How do you grip a surface that is oily in one spot and charged in the next? This site on an aspartyl protease from Bacteria candidate phyla mixes leucines, isoleucines and prolines with acids, an arginine and exposed backbone. A binder has to cover the greasy parts while compensating any polar group it pulls away from water.

The target sequence: MALTYLNMKVTNPTNGKRPVQRRMLVDSGAIFSVLPASVLGKLGIKPDSKQKFVLANGQEIEKEVGEARFIWKDRARTAPVVFGDEDVYLIGATTLENMGLILDPINRRLEKLPMLL

The starting design, an 86-residue minibinder: SIDYENITPSEVIRYYRQLTIRDAKRILKVLARKVKKVKDKKIRKKLKRAVREIKEMMKKHGPGEPVTWLIVSSLYVLIRAVREAQ

Every structure and every effect on binding here comes from computation, with no experiment behind it. Each variant adds a mutation to the best design so far, the incumbent, and is compared with it.

Problem: Up, down or flat: predicted binding with histidine in place of Val77?

Solution: Down. Val77, on the binder's fourth helix, rests against the target's Ile102, Asp104 and Pro105. With histidine, the complex cannot be placed reliably, perhaps because a larger, polar ring fits this spot poorly. Valine stays.

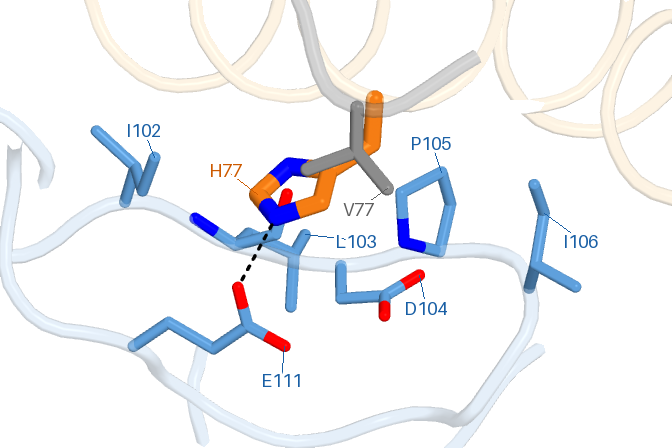
Histidine (orange, new) in place of Val77 (gray, old), with target residues in blue, including Ile102, Asp104 and Pro105. Only one of the repeated predictions is pictured each time, with dashes for its possible hydrogen bonds; only those that persist from model to model count as bonds in the text.

Problem: Would the variant with aspartate in place of Ser73 be expected to bind less well than the incumbent?

Solution: Yes, less well. Ser73, also on helix 4, touches the target's Ile102 and hydrogen-bonds to the backbone of its Leu103. The variant has no dependable pose to inspect, but burying a charge where a small hydroxyl sat is probably costly.

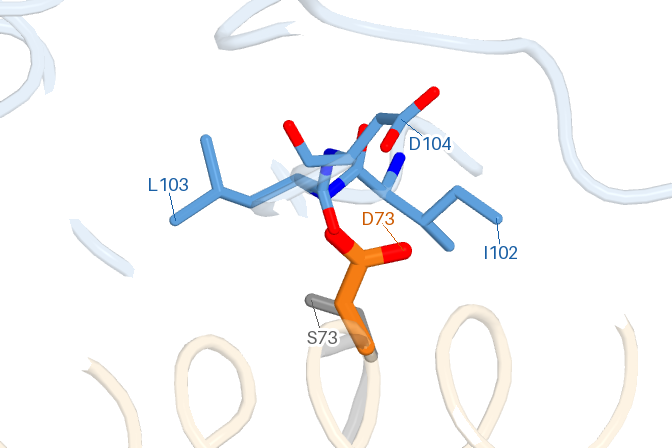
Aspartate in place of Ser73, overlaid on the incumbent's pose beside target Ile102, Leu103 and Asp104.

Problem: How does valine in place of Arg17 look for binding?

Solution: Unremarkable, with predicted binding about unchanged. Arg17, on helix 1, forms a salt bridge with the target's Glu97, while valine makes no lasting contact. The bridge seems to add little, as is common when water competes for the charges.

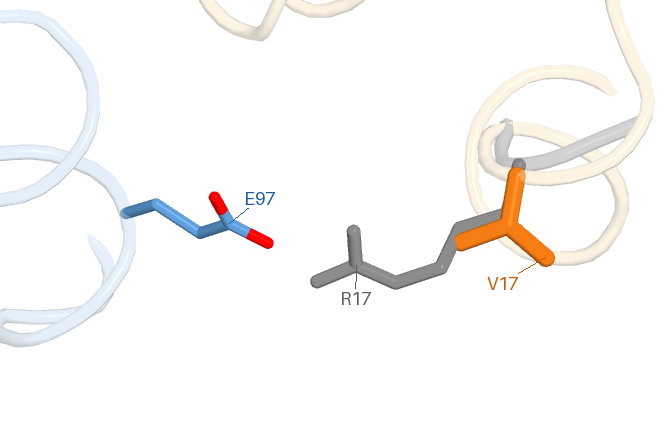
Valine in place of Arg17, with target Glu97.

Problem: Would glutamine in place of Tyr16 be a gain or a loss for predicted binding?

Solution: Neither one. Tyr16, on helix 1, leans on the target's Glu97 and hydrogen-bonds to it, whereas glutamine only grazes it. This contact also appears dispensable, and the starting design remains the incumbent.

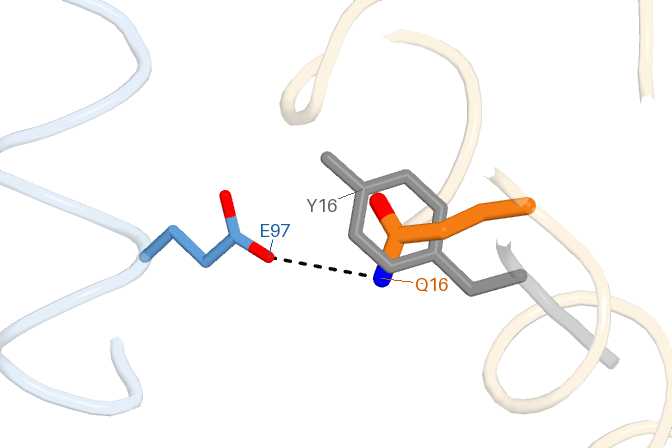
Glutamine in place of Tyr16, with target Glu97.

Problem: Does modelled binding go up, go down or stay flat with isoleucine in place of Leu70?

Solution: Up. On helix 4, leucine lies against the target's Val26, Ser28 and Leu103. Isoleucine keeps Ser28 and exchanges the others for Ala93 and Leu96. The two side chains are the same size, so branching nearer the backbone may suit this patch. The variant becomes the incumbent.

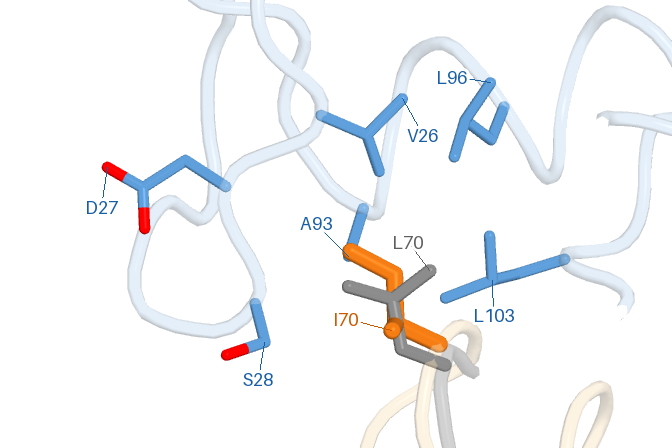
Isoleucine in place of Leu70, among target Val26, Ser28, Ala93, Leu96 and Leu103.

Problem: Would threonine in place of Ile70 leave predicted binding weaker than the incumbent's?

Solution: No, about the same. Threonine touches only the target's Ser28, while binder Ser74 gains a hydrogen bond to the backbone of target Leu103. Threonine shares isoleucine's branch at the beta carbon, which may matter more than being wholly oily. Isoleucine stays.

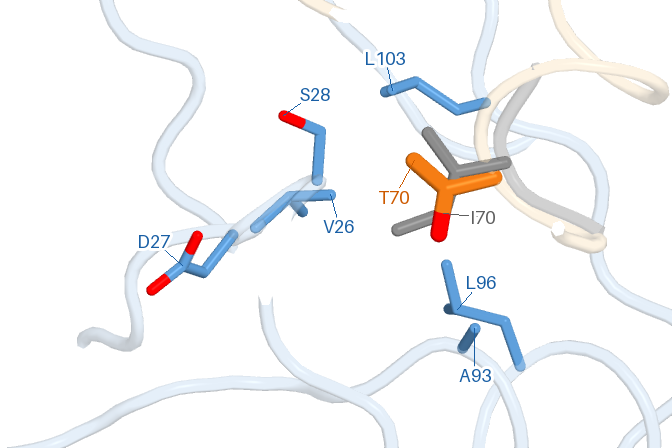
Threonine in place of Ile70, with target Ser28, Ala93, Leu96 and Leu103.

Problem: How does asparagine in place of Thr68 look?

Solution: Promising: predicted binding improves. Thr68, in the loop before helix 4, has no consistent partner. Asparagine hydrogen-bonds to the backbone of target Ser28 and touches target Ala93, plausibly because its amide reaches farther than a threonine hydroxyl. Elsewhere, binder Ile70 picks up target Val26, and binder Ile13 loses target Leu113. Asn68 is carried forward.

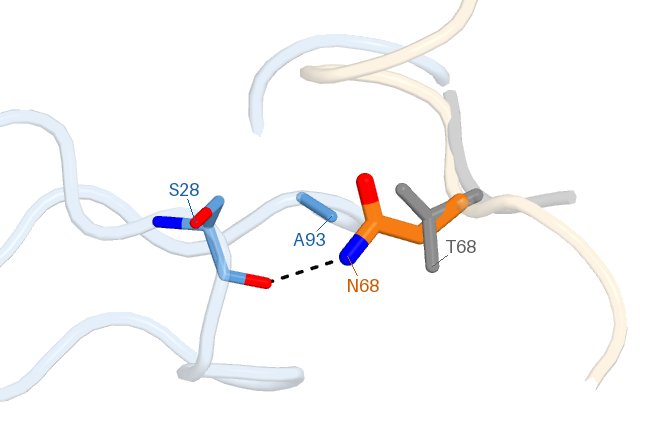
Asparagine in place of Thr68, with target Ser28 and Ala93.

Problem: Would aspartate in place of Val77 be a gain or a loss for binding?

Solution: A large predicted loss. In the incumbent, this helix 4 valine sits against the target's Asp104 and Pro105, and the variant yields no trustworthy arrangement. As with histidine, a polar group probably suits this spot poorly, and repulsion from Asp104 could add to the cost.

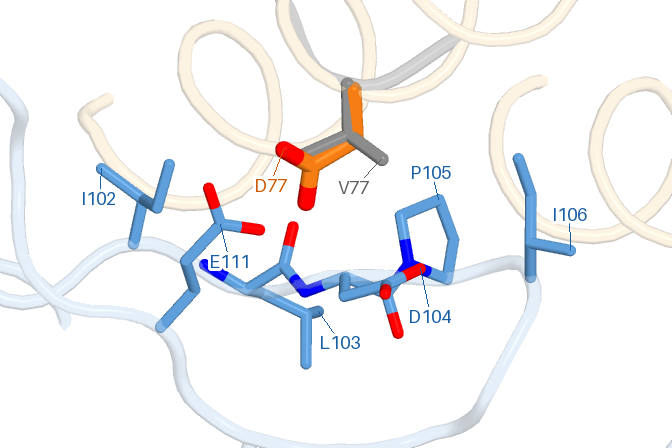
Aspartate in place of Val77, overlaid on the incumbent's pose near target Ile102, Asp104 and Pro105.

Problem: Up, down or flat: computed binding with alanine in place of Ile70?

Solution: Down. Of the target's Val26, Ser28, Ala93 and Leu96, alanine retains only Ser28, and binder Trp69 loses target Ile102. New contacts from binder Ser74 to the target's Leu103 backbone and from binder Val77 to target Ile106 do not make up for it. Threonine is tolerated with the same lone partner, so the missing beta branch may be the difference.

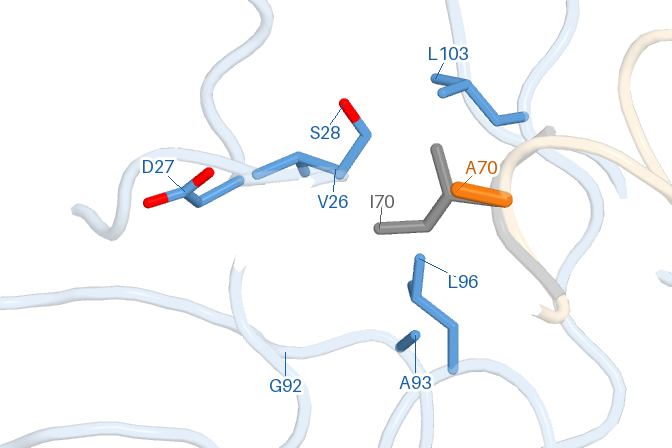
Alanine in place of Ile70, with target Val26, Ser28, Ala93 and Leu96.

Problem: Would the variant with tyrosine in place of Arg14 bind less well than the incumbent?

Solution: No, it is predicted to bind about as well. Arg14, on helix 1, merely brushes the target's Leu117, and tyrosine finds no stable partner. Binder Ile13 also loses target Leu116, suggesting that little rests on this edge. Arginine stays.

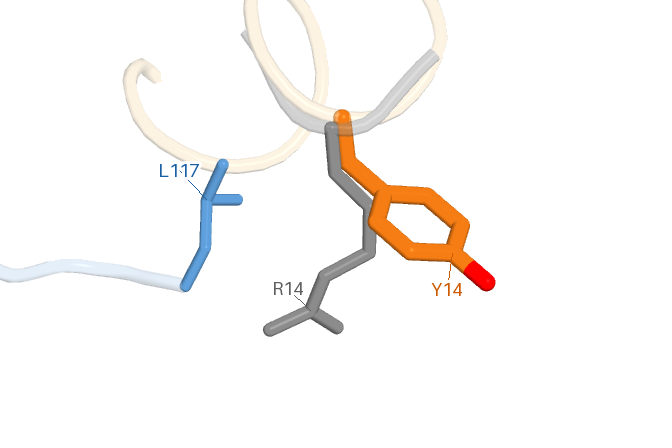
Tyrosine in place of Arg14, with target Leu117.

Problem: How does asparagine in place of Tyr76 look for binding?

Solution: Very poor; predicted binding deteriorates sharply. The tyrosine extends from helix 4 onto the target's Ile102 and Pro114. The variant's placement is too uncertain to read contacts from, but a short polar amide is unlikely to cover that hydrophobic surface as a ring does.

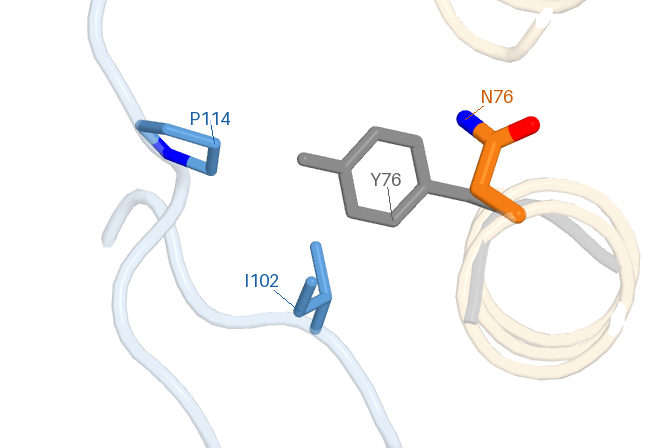
Asparagine in place of Tyr76, overlaid on the incumbent's pose with target Ile102 and Pro114.

Problem: Is phenylalanine in place of Trp69 a gain or a loss for modelled binding?

Solution: A loss. Trp69, on helix 4, spans the target's Leu96, Glu97, Ile102 and Leu113 and hydrogen-bonds to its Leu101 backbone. Phenylalanine gives up that bond and Leu113, although binder Ile13 regains the latter. Both the smaller ring and the missing donor could contribute.

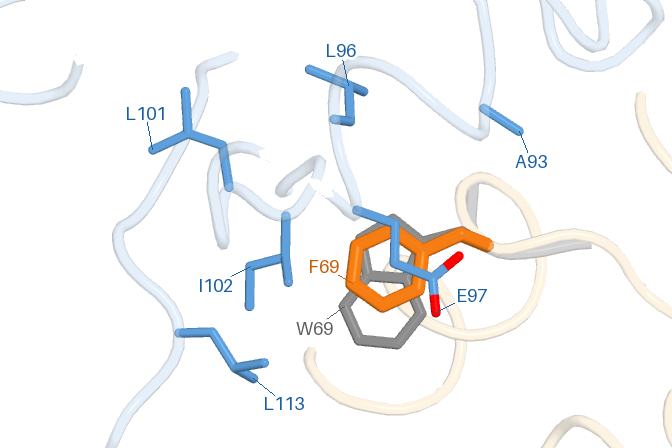
Phenylalanine in place of Trp69, with target Leu96, Glu97, Leu101, Ile102 and Leu113.

Problem: Up, down or flat: predicted binding with aspartate in place of Glu53?

Solution: Up. Either acid forms a salt bridge from helix 3 to the target's Arg108, but with aspartate, binder Ile54 also meets target Pro105. The shorter side chain may let the helix settle closer while keeping the charges paired. This variant takes over as incumbent.

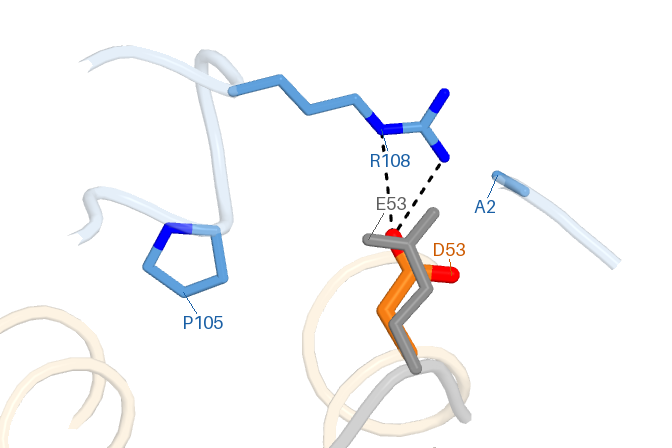
Aspartate in place of Glu53, with target Ala2, Pro105 and Arg108.

Problem: Would aspartate in place of Glu56 be expected to weaken binding?

Solution: No, it should bind about as well. Both residues touch the target's Met1 from helix 3. With no salt bridge here to adjust, length seems to matter little. Glutamate stays.

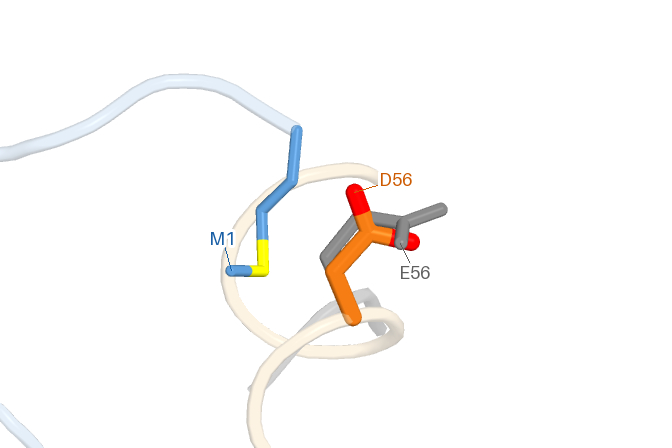
Aspartate in place of Glu56, with target Met1.

Problem: How does histidine in place of Glu56 look?

Solution: Unremarkable, with computed binding essentially level. Histidine still touches target Met1, and the binder's Met57 backbone and His61 gain hydrogen bonds to target Ser28. These may simply replace bonds to water. The incumbent holds.

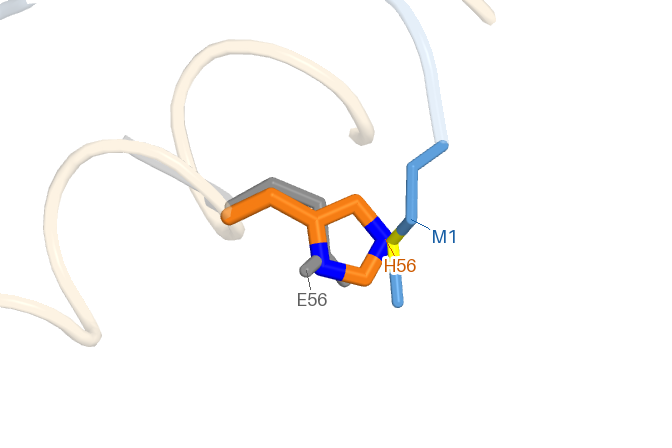
Histidine in place of Glu56, with target Met1.

Problem: Would tyrosine in place of Trp69 be a gain or a loss?

Solution: A loss in predicted binding. Tyrosine keeps the hydrogen bond to the target's Leu101 backbone and lies against its Leu96, Glu97 and Leu101, but misses Ala93, Ile102 and Leu113. Together with the phenylalanine result, this suggests that a donor is not enough and that tryptophan's broad double ring matters.

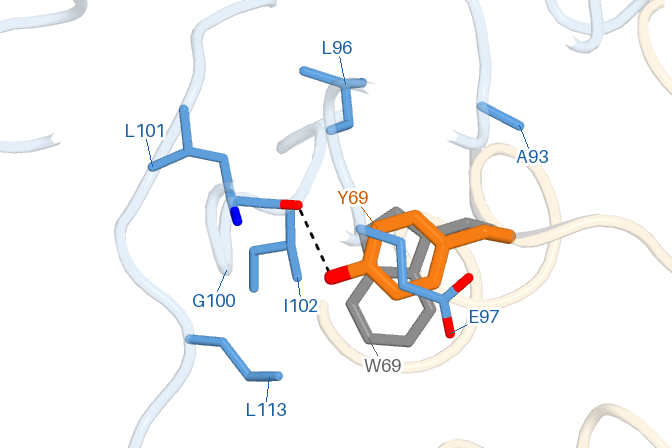
Tyrosine in place of Trp69, with target Ala93, Leu96, Glu97, Leu101, Ile102 and Leu113.

Problem: Up, down or flat: modelled binding with glutamate in place of Ser10?

Solution: Up. Neither residue at this helix 1 position keeps in touch with the target, so the contacts do not explain the gain. The mutation is kept.

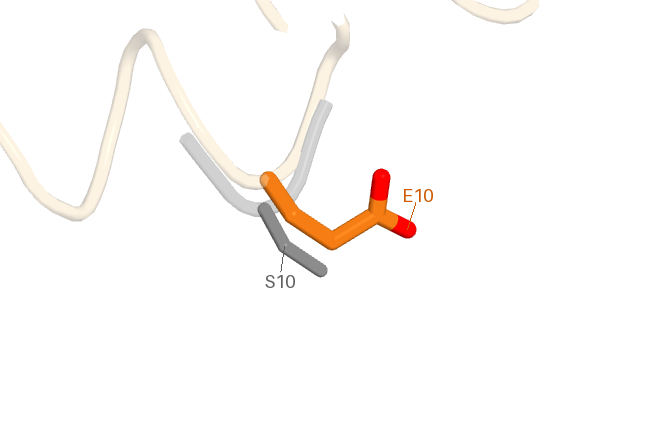
Glutamate in place of Ser10, with no target residue near enough to draw.

The best design overall carries Glu10, Asp53, Asn68 and Ile70, and is predicted to bind far better than the start.

Its sequence: SIDYENITPEEVIRYYRQLTIRDAKRILKVLARKVKKVKDKKIRKKLKRAVRDIKEMMKKHGPGEPVNWIIVSSLYVLIRAVREAQ

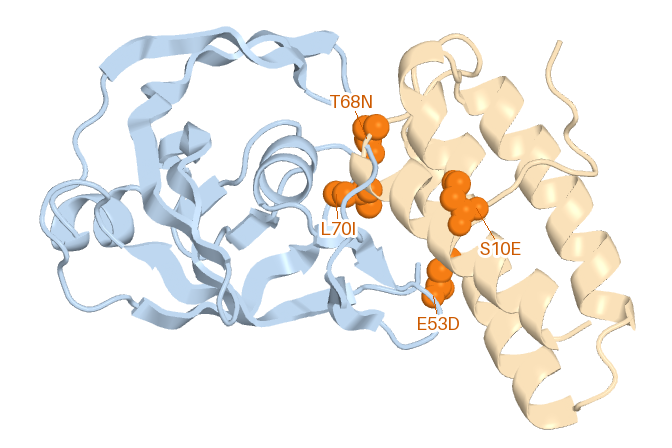
The final complex, with the target pale blue, the binder pale orange and the side chains that differ from the start as orange spheres.

What does this target want? The predictions favor an interface carried by binder helix 4, laid along the target's strand from Leu101 to Asp104. They prefer tryptophan at 69, a beta-branched residue at 70, a small hydrogen-bonding serine at 73, the aromatic tyrosine at 76 and a compact, nonpolar valine at 77. Around that core, they favor an amide at 68 that reaches the target's backbone, a short acid at 53 facing target Arg108 and, for unclear reasons, glutamate at 10.

Binder positions 14, 16, 17 and 56 tolerate the replacements tried. The mutations to avoid, by these predictions, are smaller rings at 69, alanine at 70, aspartate at 73, histidine at 77 and, above all, asparagine at 76 or aspartate at 77.